The target is the SH2 domain of transcription elongation factor SPT6 from Candida albicans: PFYRNFNYKQAEEYLAPQNVGDYVIRPSSKGASYLTITWKVGNNLFQHLLVEERSRGRFKEYIVDGKTYEDLDQLAFQHIQVIAKNVTDMVRHPK

The starting binder is a 123-residue nanobody: EVQLVESGGGLVQPGRSLTLSCAASGFTISTASSGWYRQAPGKQRELVAAIFDGYTLYADSVKGRFTISRDNAKNSIYLQMNSLRPEDTALYYCAILESPRAVLLGPDDQLYWGQGTQVTVSS

Modelled complex:
Amino acid sequence: PFYRNFNYKQAEEYLAPQNVGDYVIRPSSKGASYLTITWKVGNNLFQHLLVEERSRGRFKEYIVDGKTYEDLDQLAFQHIQVIAKNVTDMVRHPK
Amino acid sequence: EVQLVESGGGLVQPGRSLTLSCAASGFTISTASSGWYRQAPGKQRELVAAIFDGYTLYADSVKGRFTISRDNAKNSIYLQMNSLRPEDTALYYCAILESPRAVLLGPDDQLYWGQGTQVTVSS
Repeated sequence: PFYRNFNYKQAEEYLAPQNVGDYVIRPSSKGASYLTITWKVGNNLFQHLLVEERSRGRFKEYIVDGKTYEDLDQLAFQHIQVIAKNVTDMVRHPK
Repeated sequence: EVQLVESGGGLVQPGRSLTLSCAASGFTISTASSGWYRQAPGKQRELVAAIFDGYTLYADSVKGRFTISRDNAKNSIYLQMNSLRPEDTALYYCAILESPRAVLLGPDDQLYWGQGTQVTVSS
């Protein structure tokens, strides 16, 4: 996993020279039961996805906007597809 | 301390218009990503419109009817809602992203929220 002890500025600066779709996992300002996944979603554009981490017995769950995922790889993969489409649509229709 | 105060909600008939306002303090909106979300009873909160440097984004359900704008001098963002429909009934939230480079597409660790203003569209 791409875990770093970054705040949001450090994560953006780290990802700025990297590829769209690259990401880091970092602590959340929301507290110890949260993680933040920061992605590069476009040229100098990022998302800081808030993820709640919850223990269920010996397993962990990850919750984003009310939806539950079994692991971070599943969450990351599914959200990369959605983010890539949304950013592509946004770039096609700039203001 | 960052504060967002929404206003302009109310009860209106279908087909009418409302303008929502969000006044920000403790943060300068000219360099931020800003937007409006809404949450209807029993539904998840959804992005309605966003404005950030060089871009605006609208949910498909509101394209052509709603317009987001901002006034940097008043440190405020607005949502002009035209041709309102019953399905637009929701609690509307103003949100800003602390990072000027973050895209307002979904839940984000850097979001600040207002308390919401109710819009009810009914005969």

The site centres on a target strand running from L45 to L50. Around it lie a polar patch (R26, S28, S29, T36), a helix bearing Y8 and E12, and a hydrophobic surface that includes V41, M90 and V91. At the start, the binder's CDR3 pairs with the strand through backbone hydrogen bonds, while its CDR2 rests against target M90 and P94. Numbering is sequential along each chain, not by an antibody scheme.

Each round ranks a variant against the template, the best design so far. All structures and outcomes are predicted by a model and may not reflect real binding.

## Round 1: E98K/Q110E

The binder carrying E98K/Q110E is predicted to underperform the template. Both original CDR3 residues lie against target Y8, and Q110 also touches target H48. The variant cannot be placed reliably, so there are no new contacts to interpret, and neither replacement can be blamed alone. The starting design remains the template.

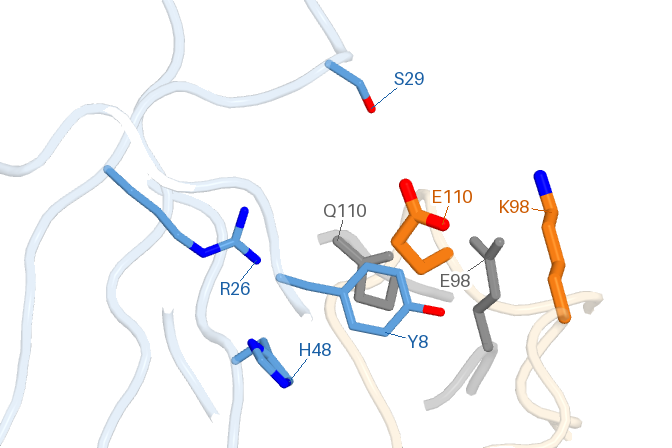
E98K/Q110E, with old side chains in gray, new ones in orange, and target Y8, R26, S29 and H48 in blue. Each close-up shows one of several predicted models, with close polar atoms joined by dashes; the description keeps to bonds found in a majority of the models.

## Round 2: A32S/L97H

According to the prediction, A32S/L97H makes the binder better at holding the target. Position 32, in CDR1, has no lasting target contact before or after. In CDR3, L97 has none either, but H97 settles against target Y8 and H48, and binder E98 gains a hydrogen bond to that tyrosine. Packing among rings is a plausible explanation, although the replacements are not tested separately. Both enter the template.

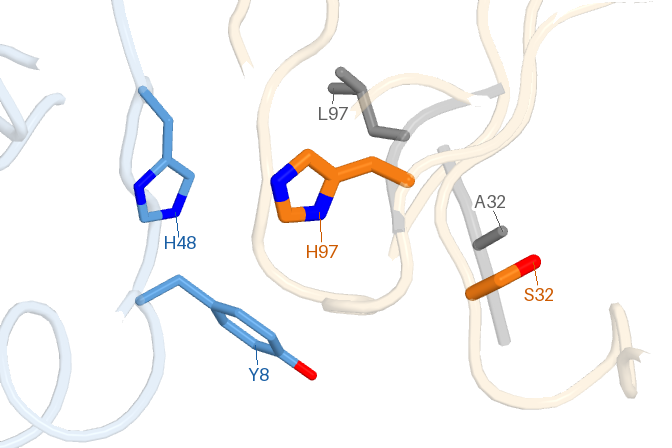
A32S/L97H, with target Y8 and H48.

## Round 3: R101M

In this model, R101M appears to leave the binder far worse at binding. In CDR3, R101 forms a salt bridge with target E12, lies against target N44 and F46, and pairs with the F46 backbone. Methionine has neither arginine's charge nor its flat end group. Either loss could matter, but the variant's placement is too uncertain to tell. R101 stays.

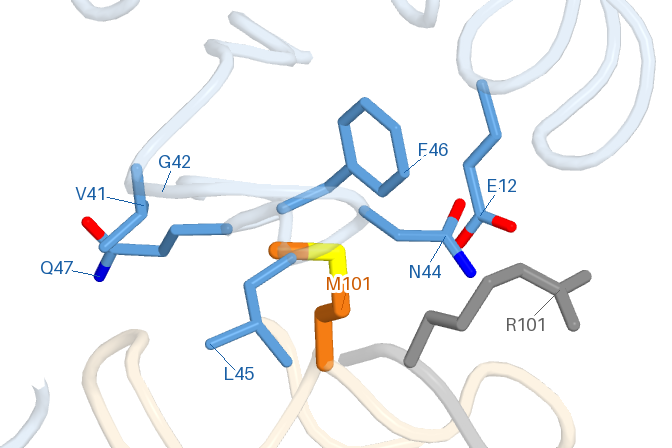
R101M laid onto the earlier pose, with target E12, N44 and F46.

## Round 4: D109L

With D109L, the binder is expected to fall far short of the template. The CDR3 aspartate hydrogen-bonds to target S28, S29 and T36, and its backbone pairs with target H48. Leucine has a similar branched shape, but its side chain cannot accept hydrogen bonds, so it probably suits this hydroxyl-rich patch poorly. No dependable bound structure emerges, and D109 is kept.

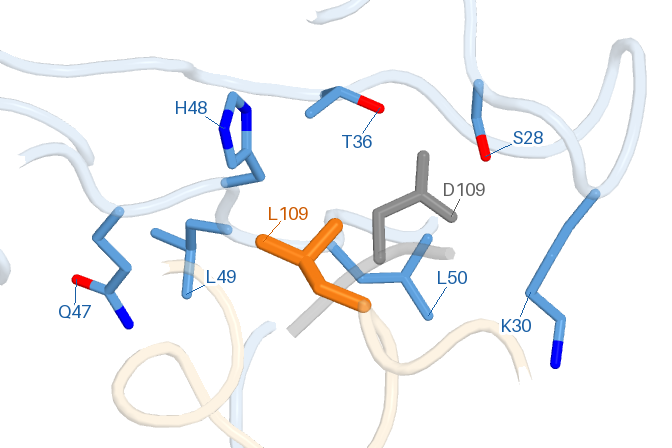
D109L laid onto the earlier pose, with target S28, T36, H48 and L50.

## Round 5: P107I

The prediction has P107I making the binder much worse at holding the target. This CDR3 proline nestles against target L49, V64 and D65 and shares a backbone hydrogen bond with target L50. The isoleucine variant finds no convincing position on the target. Its bulkier, branched side chain may crowd the strand or reshape the loop. The template is unchanged.

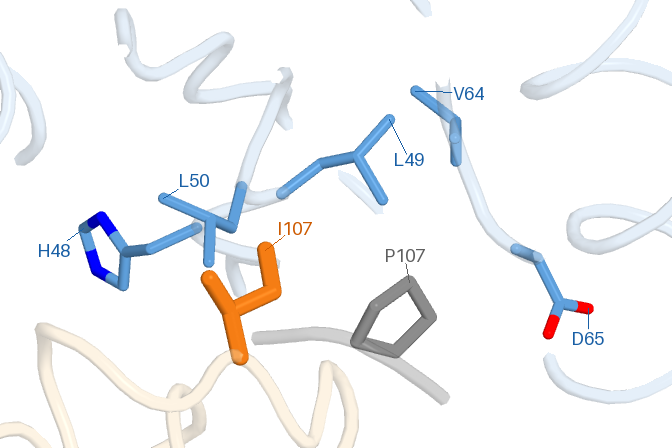
P107I laid onto the earlier pose, with target L49, L50, V64 and D65.

## Round 6: Q110E

As modelled, Q110E appears to improve binding. The glutamine touches target Y8 and hydrogen-bonds to target R26, whereas the glutamate forms a salt bridge with R26. The side chains are nearly the same size, so charge pairing is the likely benefit, though CDR2 also adjusts, with binder G54 gaining a backbone bond to target H93.

E110 is carried forward. This result suggests that E98K was the liability in round 1, although the template differed.

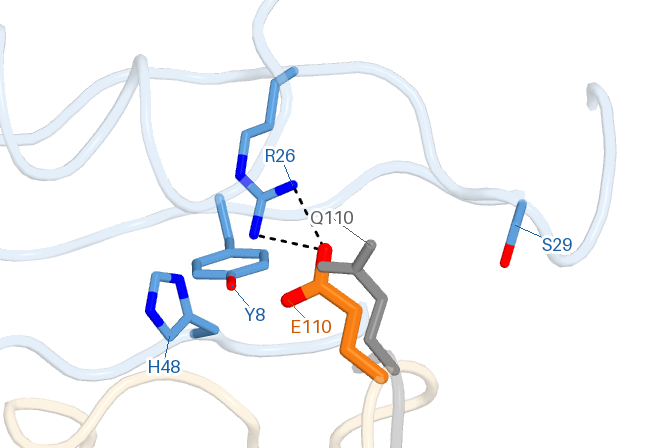
Q110E, with target Y8, R26, S29 and H48.

## Round 7: D109Y

The D109Y variant is predicted to bind less well than the template. The aspartate's hydrogen bonds to the target loop from S28 to K30 disappear. Tyrosine instead bonds to target Q47 and lies along Q47 to L49, and the binder shifts on the target. The ring probably cannot fit where the carboxylate sits, and its new contacts do not seem to compensate. D109 remains.

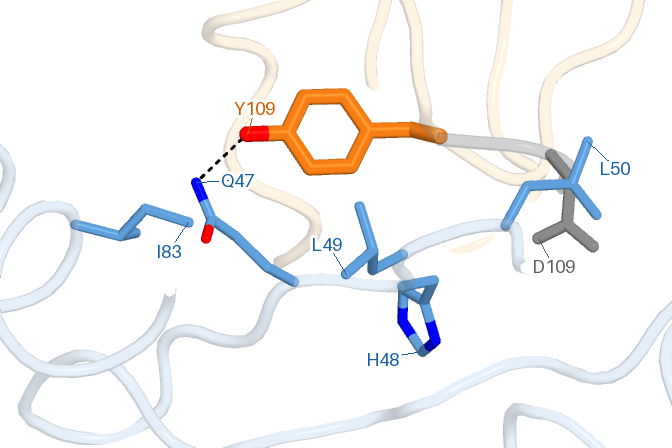
D109Y, with the old binder laid onto the new pose beside target Q47, H48 and L49.

## Round 8: T56L

According to the prediction, T56L makes the binder no better or worse at holding the target. Either residue at this CDR2 position touches target H93 and makes a backbone hydrogen bond with target V91. That bond needs no particular side chain, which may explain the tolerance. The template keeps T56.

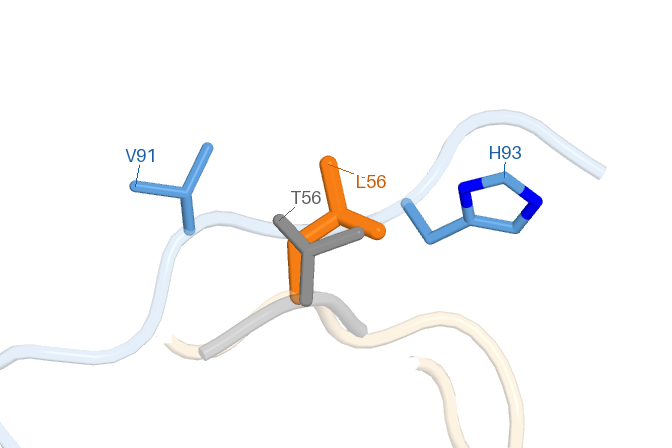
T56L, with target V91 and H93.

## Round 9: P107W

In this model, P107W appears to weaken binding. The backbone bond to target L50 survives, but proline's packing against target L49, V64 and D65 is lost. Despite its size, tryptophan supplies nothing in exchange. Together with isoleucine, it suggests that this position has little room for bulk. P107 is retained.

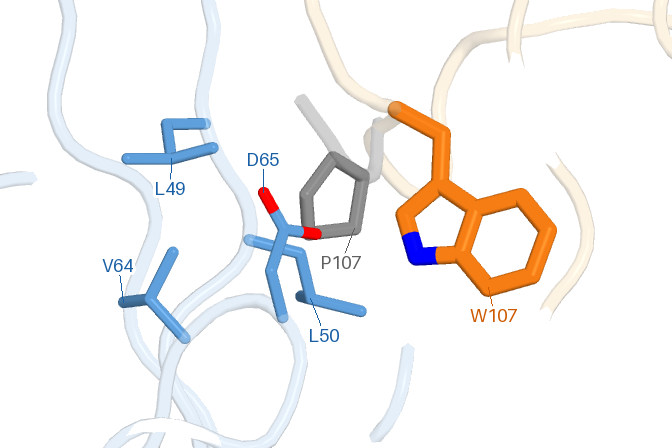
P107W, with target L49, L50, V64 and D65.

## Round 10: R101G/E110Q

The binder carrying R101G/E110Q trails the template in predicted binding. G101 keeps the backbone bond to target F46 but has no side chain to reach target E12 or cover N44 and F46. Q110 touches target Y8 and S29 and gives up the salt bridge to target R26. Round 6 suggests that this reversal costs something, so the glycine's share is unclear. Neither replacement is kept.

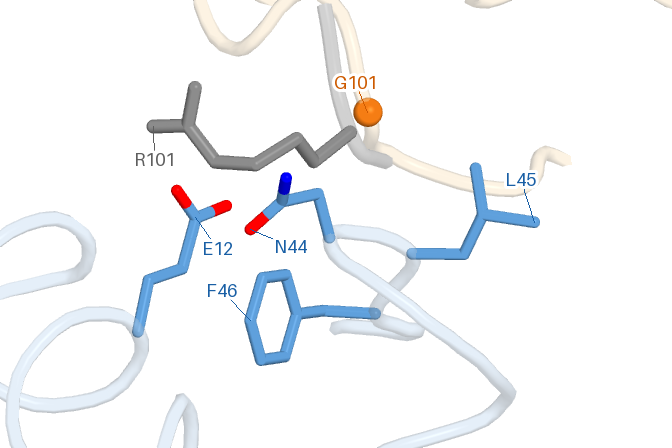
R101G, with target E12, N44, L45 and F46.

## Round 11: E110D

By the model's estimate, E110D strengthens the binder's hold. Aspartate preserves the salt bridge to target R26 with a side chain one carbon shorter. Nearby, binder D108 regains a hydrogen bond to target Q47, and binder D109 regains one to target T36, although CDR2 loses backbone bonds to target V91 and H93. The shorter reach may let CDR3 sit more snugly against the polar patch. D110 joins the template.

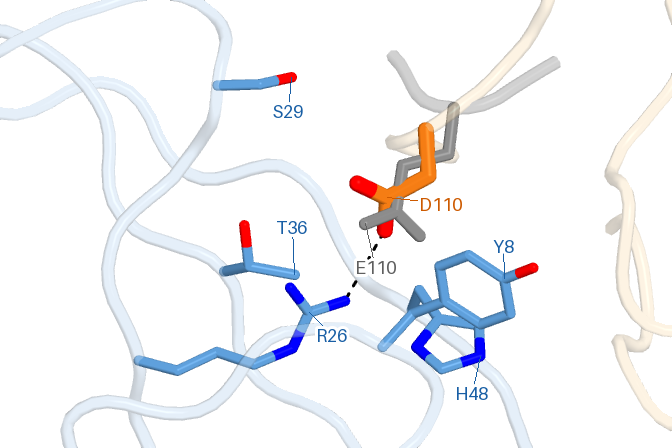
E110D, with target Y8, R26, S29, T36 and H48.

## Round 12: V103L

In the computed complex, V103L appears to leave the binder worse at binding. This CDR3 valine fits against target V41, L45 and F46. Leucine keeps the backbone bond to F46 and still touches V41 and L45, but no longer packs against F46. Both residues are hydrophobic, so shape is the likely difference: valine branches close to the backbone and favors strand geometry. V103 stays.

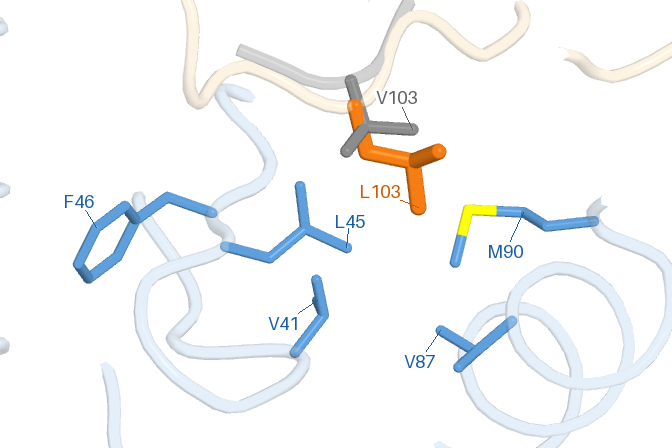
V103L, with target V41, L45, F46, V87 and M90.

## Round 13: P107S

With P107S, the binder is predicted to roughly match the template. Serine loses proline's packing against target L49 and V64, keeps the backbone bond to target L50, and adds a hydrogen bond to target D65. The polar contact may offset the lost packing. Given the isoleucine and tryptophan results, compactness seems more important here than the proline ring itself. The template retains P107.

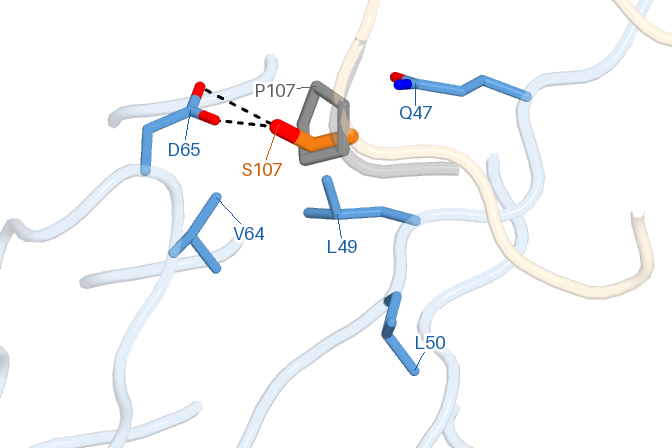
P107S, with target L49, L50, V64 and D65.

## Round 14: D109G

According to the prediction, D109G makes the binder far worse at holding the target. Hydrogen bonds to target S28 and T36 vanish, along with packing against T36 and L50 and the backbone pairing with target H48. Glycine offers only a backbone bond to target S29. Its flexibility may also loosen the loop, since neighbouring binder residues lose contacts too. D109 is kept.

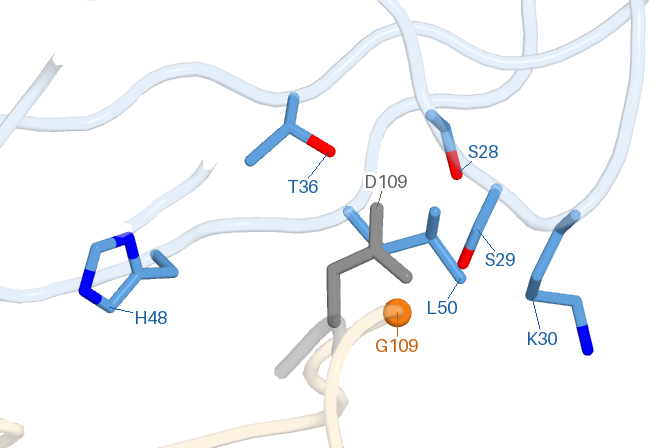
D109G, with target S28, S29, T36, H48 and L50.

## Round 15: H97F

In this model, H97F appears to reduce binding. Histidine touches both Y8 and H48 of the target, while phenylalanine keeps only H48. An aromatic ring alone therefore seems insufficient. The smaller, polar imidazole may suit this spot better than a purely hydrophobic group, which also fits round 2. H97 remains.

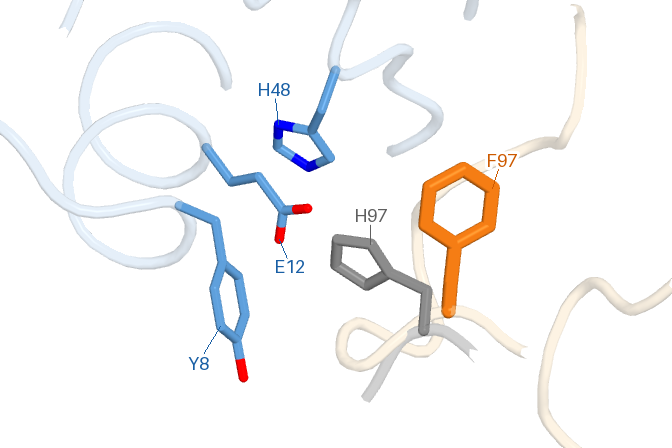
H97F, with target Y8, E12 and H48.

## Round 16: R101Y

The binder carrying R101Y is expected to bind about as well as the template. Tyrosine gives up the salt bridge to target E12 but preserves the packing against target N44 and F46, as well as the backbone bond. Positive charge thus seems dispensable. Arginine and tyrosine both end in a flat, polar group, which may be what methionine and glycine lack. R101 stays in the template.

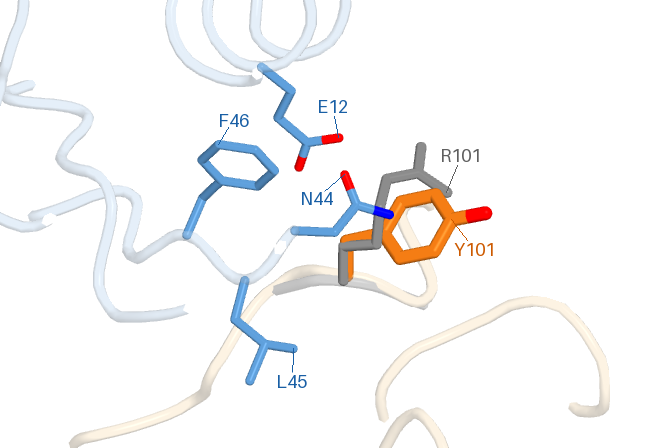
R101Y, with target E12, N44, L45 and F46.

## Round 17: D108T

The prediction has D108T making little difference to the binder's hold. The CDR3 aspartate hydrogen-bonds to target Q47, whereas threonine only grazes target H48 and L50. The backbone of binder L105 picks up a bond to Q47, which may make up for the loss. D108 is retained.

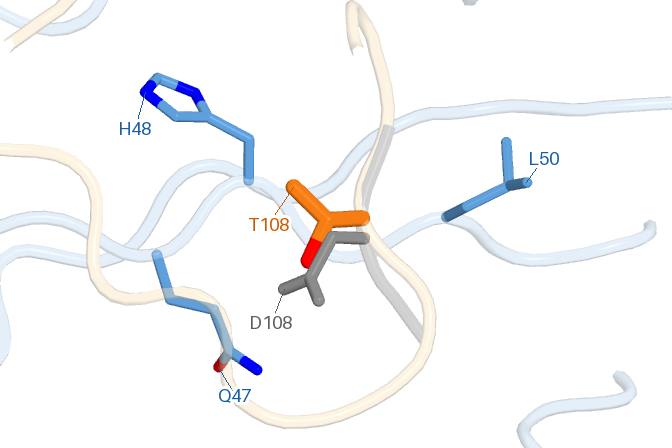
D108T, with target Q47, H48 and L50.

## Round 18: D109N

As modelled, D109N appears to leave the binder worse at binding. Asparagine is almost the same size as aspartate but neutral. It bonds to target Q47 instead of S28 and T36, and the backbone pairing with target H48 is lost. That so modest a replacement falls short suggests the polar patch prefers the carboxylate itself. The template keeps D109.

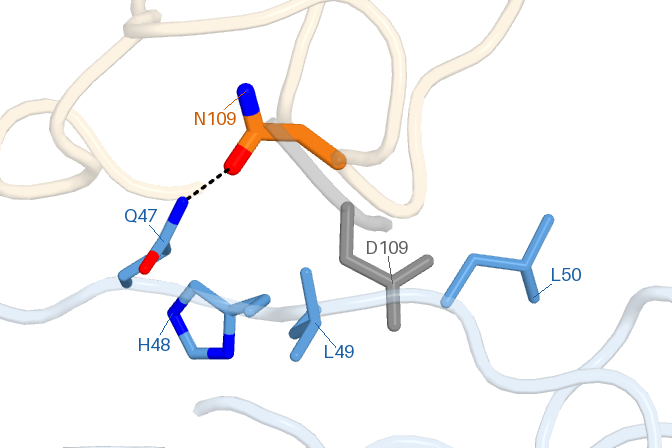
D109N, with the old binder laid onto the new pose beside target Q47, H48, L49 and L50.

## What the target asks of a binder

The best design in the series is the round 11 template, carrying A32S/L97H/Q110D relative to the start: EVQLVESGGGLVQPGRSLTLSCAASGFTISTSSSGWYRQAPGKQRELVAAIFDGYTLYADSVKGRFTISRDNAKNSIYLQMNSLRPEDTALYYCAIHESPRAVLLGPDDDLYWGQGTQVTVSS

Its predicted binding is far better than that of the starting design, and its interface is modelled with moderate confidence.

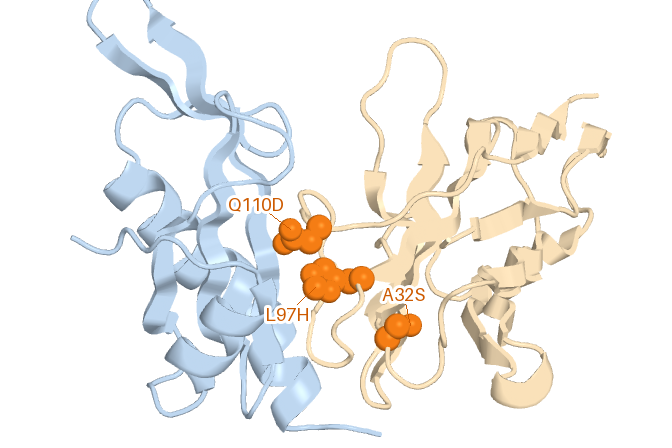
The whole final complex, with the target in pale blue, the binder in pale orange and the side chains changed by A32S/L97H/Q110D as orange spheres.

The predictions favor a CDR3 that pairs its backbone with target F46, H48 and L50 and presents short acidic side chains to the polar patch. Binder position 109 does best as aspartate, facing target S28 and T36. Position 110 benefits from a negative charge opposite target R26, with aspartate ahead of glutamate.

Elsewhere in the binder's loop, they favor histidine at 97 against target Y8 and H48, arginine or tyrosine at 101 over target F46, valine at 103 on the hydrophobic surface, and a compact proline or serine at 107. Binder positions 56 and 108 each tolerate the one replacement tried.

The choices to avoid, in these predictions, are losing the carboxylate at 109, adding bulk at 103 or 107, and using methionine at 101 or phenylalanine at 97. Lysine at 98 and glycine at 101 are also suspect, though neither is tested alone.